Interviewer: The target is an RNA polymerase sigma factor 70 region 4 type 2 domain-containing protein from Actinomadura.

Target sequence: MGKHTGSLAPGLPGERARPAVVARAFQTLPSAHREILTETVFRDRSVNEAAATLGVPVDVVKVRVYHALRALNTALSAPHPMM

Starting antibody Fv: VH: EVQLVESGGGLVQPGGSLRLSCAASGFFFWYRVMNWVRQAPGKGLEWVGEIISKIDGETTHYAESVKGRFTISRDDSKNSLYLQMNSLKTEDTAVYYCARGPVYFGGRYLFNNKDYPWGQGTTVTVSS VL: DIVMTQTPLSLSVTPGQPASISCKSSQSLLHSDGKTYLNWVLQKPGQSPQRLIYEVSNRDSGVPDRFSGSGSGTDFTLKISRVEAEDVGVYYCMQDLTYWTFGQGTKLEIK

Designer: Every structure and binding outcome here comes from prediction, not measurement.

Interviewer: Numbering each chain sequentially, with H: for heavy, L: for light and no prefix for the target, the first mutant combines H:F28D, H:N113Y, L:D96Y and L:T98M. Beforehand, H:Phe28 rests against Thr40, Val47 and Val65, H:Asn113 has no stable contact, L:Asp96 makes a backbone hydrogen bond to Arg16, and L:Thr98 grazes Pro13. Is binding diminished?

Designer: Yes, predicted binding is diminished, so the start remains the parent sequence. The mutant cannot be placed reliably on the target, and no single substitution can be blamed.

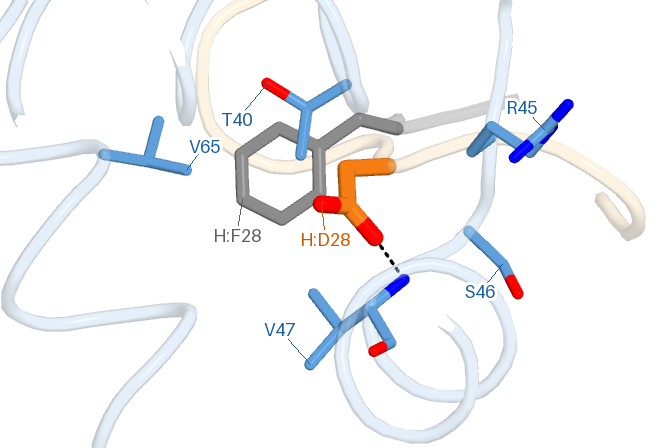
H:F28D near target Thr40, Val47 and Val65, with the old side chain gray, the new one orange and target residues blue. Only one of the repeated predictions is pictured each time, with dashes for its possible hydrogen bonds; the text follows the consensus of the predictions, so the two can differ.

Interviewer: H:Tyr104, in CDR-H3, has no lasting contact with the target. H:Y104M: keep or toss?

Designer: Keep; predicted binding improves greatly, and this becomes the parent sequence. H:Met104 lies against Leu8 in a target loop. H:Tyr109 gains a hydrogen bond to the Gly14 backbone and H:Leu110 meets Leu72, though H:Ile55 leaves Tyr66. A flexible, nonpolar side chain probably fits beside the leucine better than a rigid ring.

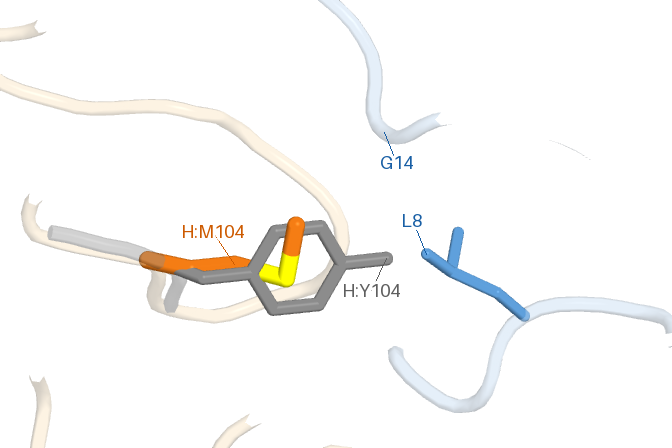
H:Y104M with target Leu8 and Gly14.

Interviewer: In the same loop, H:Arg108 hydrogen-bonds to Asn73 and Ser77 and leans on Leu76. Imagine a mutant differing only by H:R108H. How would its affinity compare?

Designer: Its predicted affinity is lower than the parent sequence's. Histidine keeps the bond to Asn73 but loses Leu76 and Ser77, and the binder shifts. Arginine's length seems necessary to span that turn of the target helix.

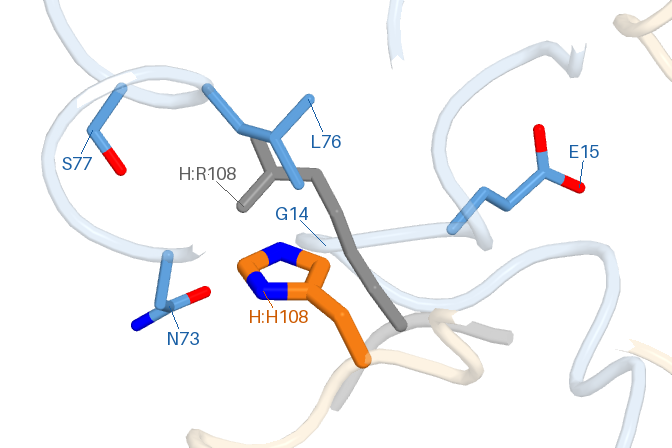
H:R108H with target Asn73, Leu76 and Ser77.

Interviewer: H:Phe111, also in CDR-H3, nestles against Val41, Phe42 and Leu72. Is binding impaired by H:F111W?

Designer: Yes, severely, in the prediction. Tryptophan loses those contacts and only brushes Val22 as the binder moves. The hydrophobic space between these helices is probably too tight for the larger ring system.

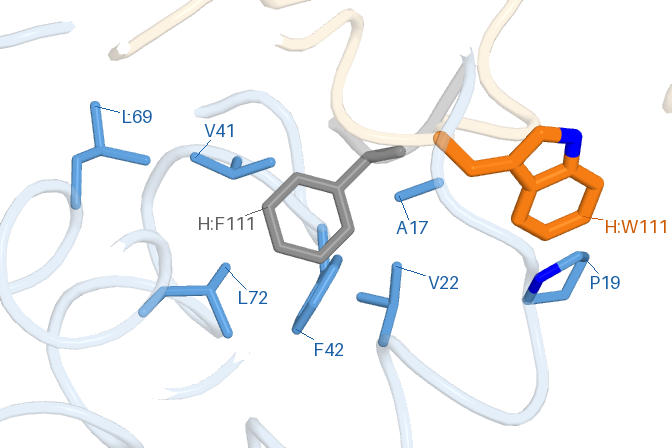
H:F111W with target Val22, Val41, Phe42 and Leu72.

Interviewer: Consider L:K35P in CDR-L1, where the lysine lies against Pro19. Does it raise, lower or preserve binding?

Designer: It preserves predicted binding, and the parent sequence stays as it is. Proline only skims Pro19, while L:Asp33 gains a backbone hydrogen bond to Arg18 and some heavy-chain contacts lapse. The lysine's charge and length appear dispensable.

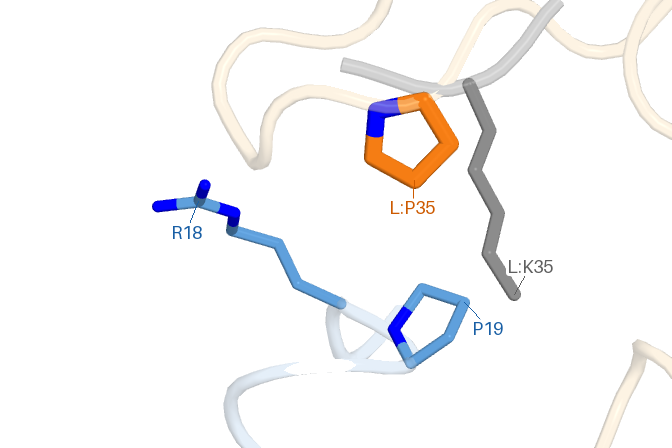
L:K35P with target Arg18 and Pro19.

Interviewer: H:Ile52 contacts Leu8, H:Gly106 grazes Asn73, and H:Asp115 sits near the similarly charged Asp44. H:Tyr109 lies along Gly14 and Arg16, hydrogen-bonding to the Gly14 and Glu15 backbones. Were the binder to carry H:I52L, H:G106S, H:Y109R and H:D115T, how would it fare?

Designer: Far worse than the parent sequence, by prediction. The binder shifts, H:Leu52 and H:Arg109 find no stable partners, and H:Ser106 and H:Thr115 make only glancing contact. Losing the tyrosine's hold on the target loop is a plausible cause, but it is not isolated.

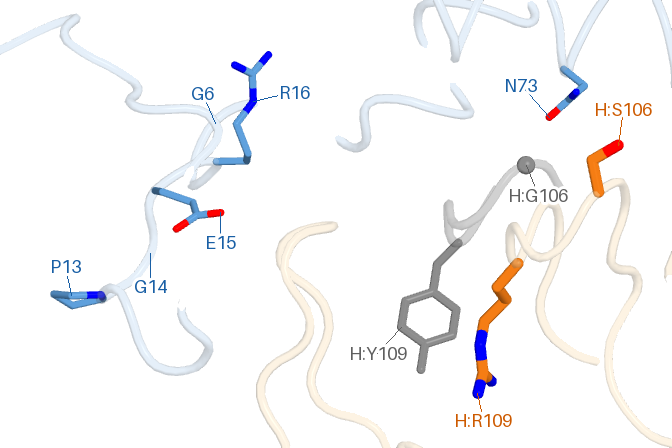
H:Y109R and H:G106S with target Gly14, Glu15, Arg16 and Asn73.

Interviewer: H:Ile52, in CDR-H2, rests on Leu8. Is binding diminished in the H:I52R mutant?

Designer: No, predicted binding is enhanced, and this becomes the parent sequence. Arginine hydrogen-bonds to the Leu12 backbone. The binder resettles, bringing H:Val103 against Leu69 while H:Met104 leaves Leu8. A long hydrogen-bond donor probably suits this loop's accessible backbone, to which neither isoleucine's nor leucine's side chain can bond.

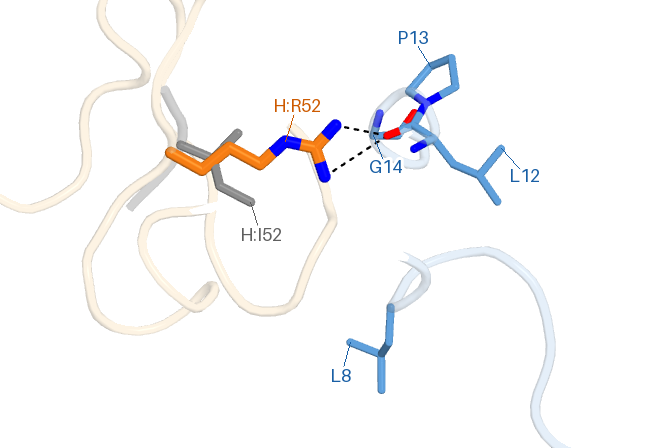
H:I52R with target Leu8, Leu12, Pro13 and Gly14.

Interviewer: H:Phe105, in CDR-H3, covers Tyr66, Leu69, Arg70 and Asn73. H:F105L: keep or toss?

Designer: Toss; computed binding worsens sharply. Leucine ends up farther along the helix, on Leu72, Asn73 and Leu76, and H:Arg108 loses its bond to Asn73. The broad aromatic ring may be what holds the loop in register.

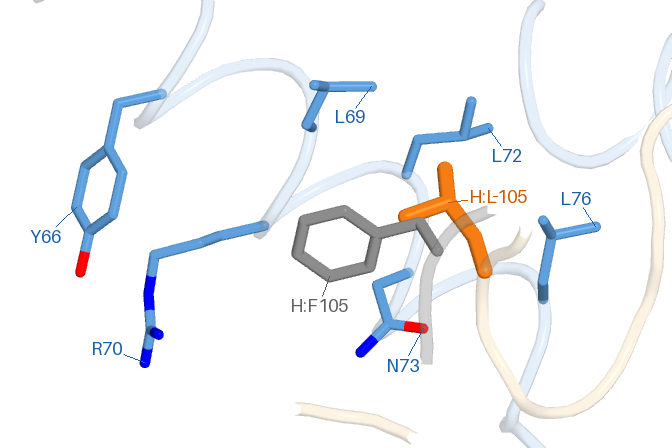
H:F105L with target Tyr66, Leu69, Asn73 and Leu76.

Interviewer: Its neighbor H:Gly106 has only slight contact with Asn73. Imagine changing nothing but H:G106M. How would affinity compare?

Designer: Predicted affinity is comparable, so glycine stays. Methionine brushes His4, Ser7 and Asn73 without settling on any. There seems to be room for a side chain, but little for it to grip.

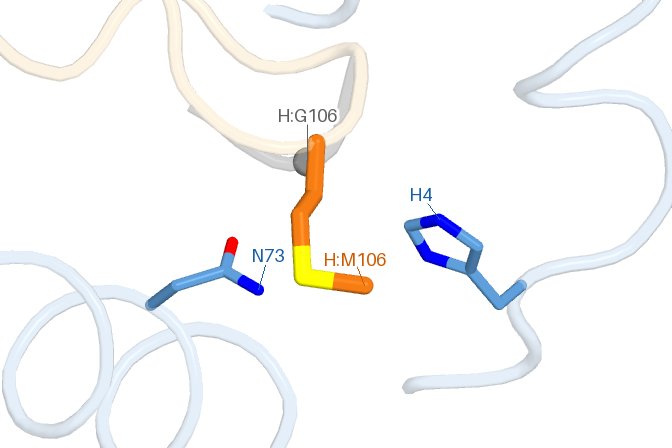
H:G106M with target His4 and Asn73.

Interviewer: L:Tyr99, in CDR-L3, lightly touches Gly11, Leu12 and Pro13. Is binding impaired by L:Y99Q?

Designer: Yes, predicted binding is greatly impaired. Glutamine makes no consistent contact, the binder moves, and L:Leu97 loses its backbone hydrogen bond to Arg16. The tyrosine's light contacts hardly explain so large a loss; its ring may support the surrounding loops.

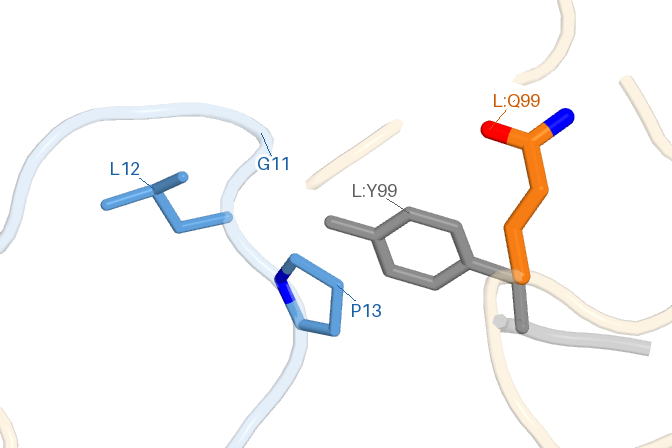
L:Y99Q with target Gly11, Leu12 and Pro13.

Interviewer: Consider H:F27Q, H:F28D, H:V103F and L:Y99V together. H:Phe27 skims Asp44 through Ser46, H:Phe28 contacts Thr40, Val47 and Val65, H:Val103 meets Val41 and Leu69, and L:Tyr99 skims Gly11 through Pro13. Do they raise, lower or preserve binding?

Designer: They lower predicted binding greatly. In a shifted pose, H:Gln27 hydrogen-bonds to Asp44 and H:Asp28 to the Val47 backbone, H:Phe103 keeps valine's partners, and L:Val99 loses touch. The new polar bonds may not repay the lost aromatic rings, though the effects cannot be separated.

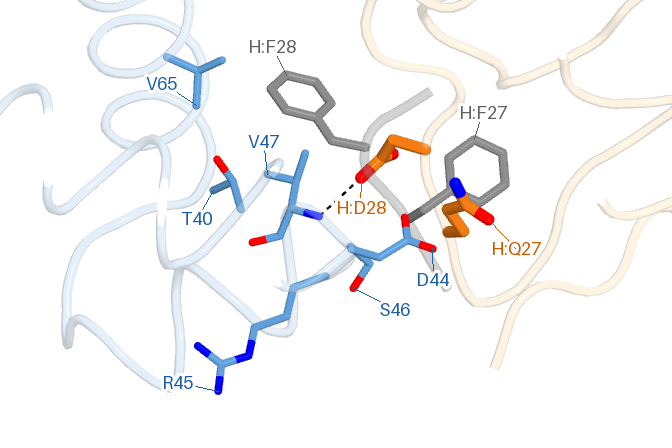
H:F28D and H:F27Q with target Thr40, Asp44, Val47 and Val65.

Interviewer: H:Arg108 bonds to Asn73 and Ser77, H:Tyr109 follows Gly14 through Arg16, H:Phe111 sits among Leu37, Val41, Phe42 and Leu72, and L:Asp96 has its backbone bond to Arg16. Were the binder to carry H:R108F, H:Y109S, H:F111V and L:D96Y, how would it fare?

Designer: It is expected to fare far worse. No reliable pose emerges, so the new contacts are unknown. Replacing several well-engaged CDR-H3 side chains at once probably removes too much support.

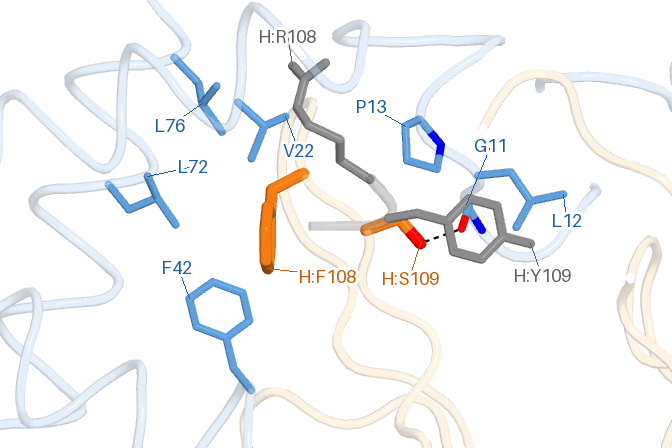
H:R108F and H:Y109S with target Pro13, Phe42, Leu72 and Leu76.

Interviewer: L:Tyr37, in CDR-L1, lies against Arg16 and hydrogen-bonds to it. Is binding diminished in the L:Y37E mutant?

Designer: Yes, predicted binding is greatly diminished. Glutamate still touches Arg16 and even forms a salt bridge, but L:Leu97 loses its backbone bond to that arginine. The ring probably positions Arg16 in a way that an opposite charge cannot.

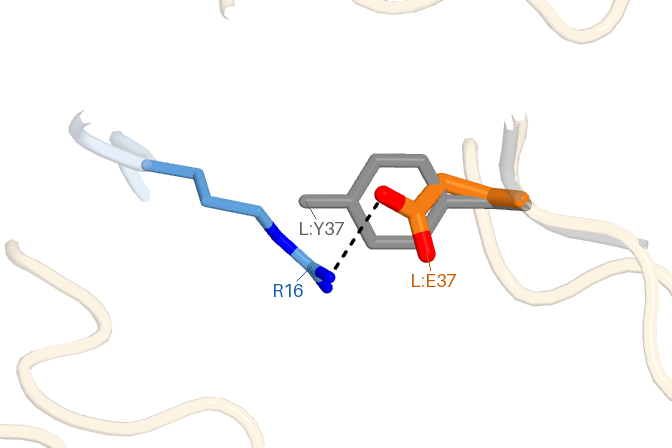
L:Y37E with target Arg16.

Interviewer: H:Phe28, in CDR-H1, sits on Thr40, Val47 and Val65. H:F28Q alone: keep or toss?

Designer: Toss; modelled binding worsens. Glutamine contacts Thr40, Ser46 and Val47 and hydrogen-bonds to the Arg45 backbone, but gives up Val65. This largely nonpolar patch seems to prefer a hydrophobic ring, which also fits both mutants containing H:F28D.

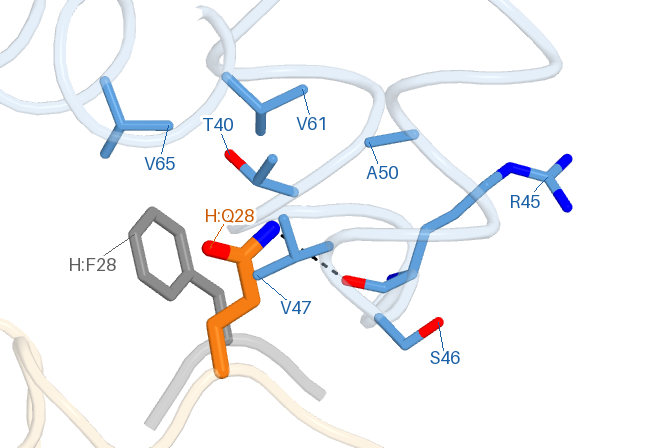
H:F28Q with target Thr40, Arg45, Val47 and Val65.

Interviewer: L:Thr98, in CDR-L3, just reaches Pro13. Imagine L:T98P as the only substitution. How would affinity compare?

Designer: Predicted affinity is far lower. Proline sits more closely against Pro13, but the binder shifts, losing the L:Tyr37 bond to Arg16 and the H:Leu110 contact with Leu72. Proline's constrained backbone may distort the loop.

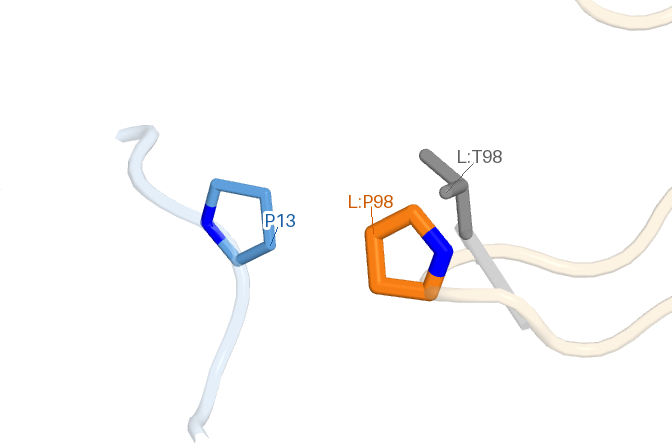
L:T98P with target Pro13.

Interviewer: H:Gly107 pairs backbone to backbone with Glu15, L:Asp33 contacts Arg16 and Arg18, L:Leu97 has a backbone bond to Arg16, and L:Thr98 grazes Pro13. Is binding impaired by combining H:G107T, L:D33R, L:L97F and L:T98I?

Designer: Yes, heavily, in the prediction. H:Thr107 keeps the backbone pairing and L:Ile98 rests on Pro13, but L:Phe97 loses the Arg16 bond and L:Arg33 puts positive charge beside Arg18. Repulsion and a looser hold on Arg16 could both contribute.

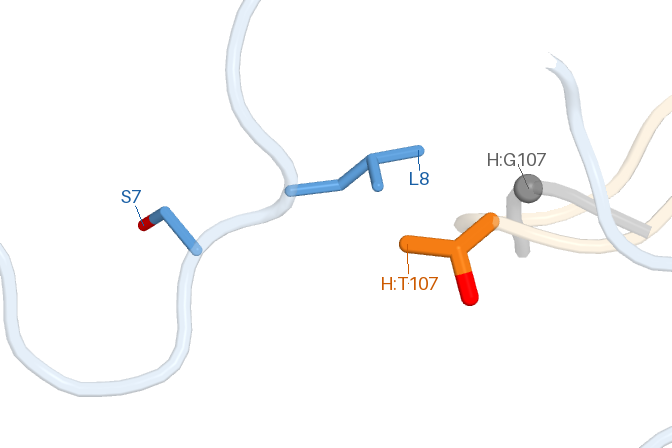
H:G107T with target Ser7 and Leu8.

Interviewer: Consider H:W30D, H:E58L, H:G107Q and L:D33V. H:Trp30 in CDR-H1 leans on Lys62, H:Glu58 in CDR-H2 has no stable contact, H:Gly107 pairs with Glu15, and L:Asp33 contacts Arg16 and Arg18. Does the set raise, lower or preserve binding?

Designer: It raises predicted binding, and all four enter the parent sequence. H:Gln107 keeps the Glu15 pairing and reaches Leu8, while L:Val33 lies along Arg16, Ala17 and Arg18. H:Asp30 and H:Leu58 have no regular target partners. The added packing may help, but this mutant alone cannot assign credit.

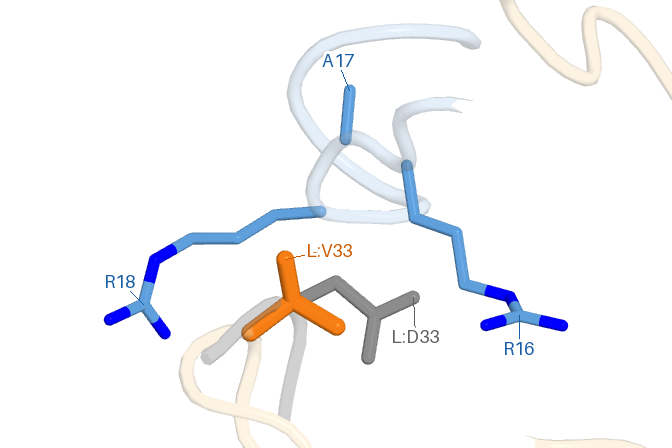
L:D33V with target Arg16, Ala17 and Arg18.

Interviewer: L:Val33, in CDR-L1, now spans Arg16 through Arg18. Were the binder to carry the reversal, L:V33D, how would it fare?

Designer: On par with the parent sequence, by prediction, so valine stays. Aspartate contacts only Arg16, and H:Val103 regains Leu69. The preceding gain therefore probably comes from among the heavy-chain substitutions.

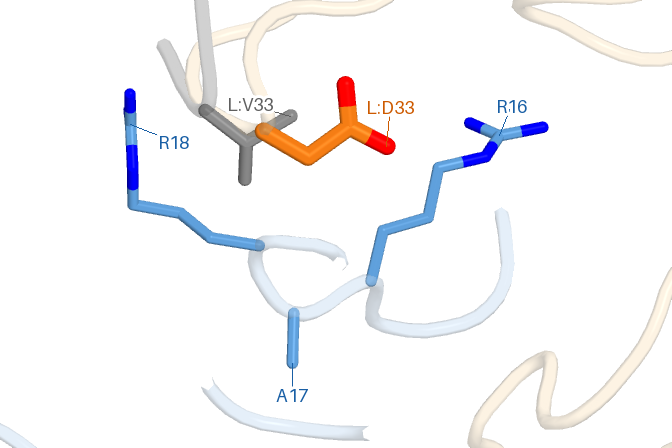
L:V33D with target Arg16, Ala17 and Arg18.

Interviewer: Which design ranks best overall?

Designer: The one carrying H:W30D, H:I52R, H:E58L, H:Y104M, H:G107Q and L:D33V. It is predicted to bind far better than the start, with a confidently modelled interface.

Its sequence: VH: EVQLVESGGGLVQPGGSLRLSCAASGFFFDYRVMNWVRQAPGKGLEWVGEIRSKIDGLTTHYAESVKGRFTISRDDSKNSLYLQMNSLKTEDTAVYYCARGPVMFGQRYLFNNKDYPWGQGTTVTVSS VL: DIVMTQTPLSLSVTPGQPASISCKSSQSLLHSVGKTYLNWVLQKPGQSPQRLIYEVSNRDSGVPDRFSGSGSGTDFTLKISRVEAEDVGVYYCMQDLTYWTFGQGTKLEIK

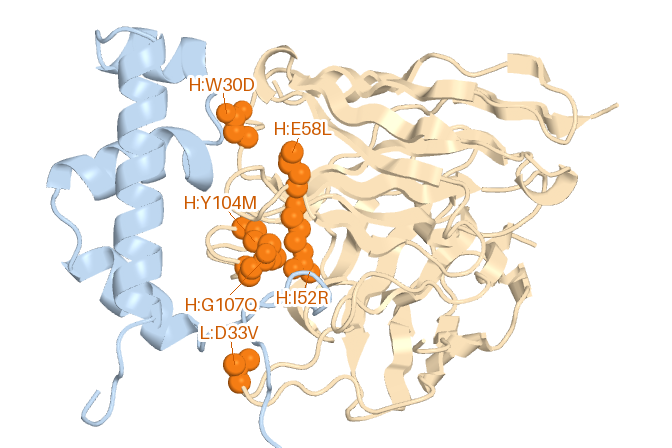
The whole final complex, with the target pale blue, the binder pale orange and side chains that differ from the start as orange spheres.

Interviewer: What does this target want from a binder?

Designer: On the helices, the predictions favor fitted phenylalanines: H:Phe28 against Thr40, Val47 and Val65, H:Phe105 against Tyr66 and Leu69, and H:Phe111 against Val41, Phe42 and Leu72. They also favor the long reach of H:Arg108 to Asn73 and Ser77. H:Arg32 and H:Arg100 form salt bridges with Asp44, though no mutant tests them.

Along the target loop from Leu8 to Arg18, they favor flexible, nonpolar H:Met104, a hydrogen-bond donor in H:Arg52, and the rings of L:Tyr37 and L:Tyr99. H:Gln107 and H:Tyr109 pair with the Glu15 backbone, but neither position is changed alone. H:Gly106 and L:Lys35 each tolerate the substitution tried, and L:Val33 can equally be aspartate.

The predictions argue against polar replacements for H:Phe28, leucine for H:Phe105, tryptophan for H:Phe111, proline for L:Thr98 and, less certainly, positive charge beside Arg18. They also disfavor trading a well-seated aromatic ring for a new hydrogen bond or salt bridge.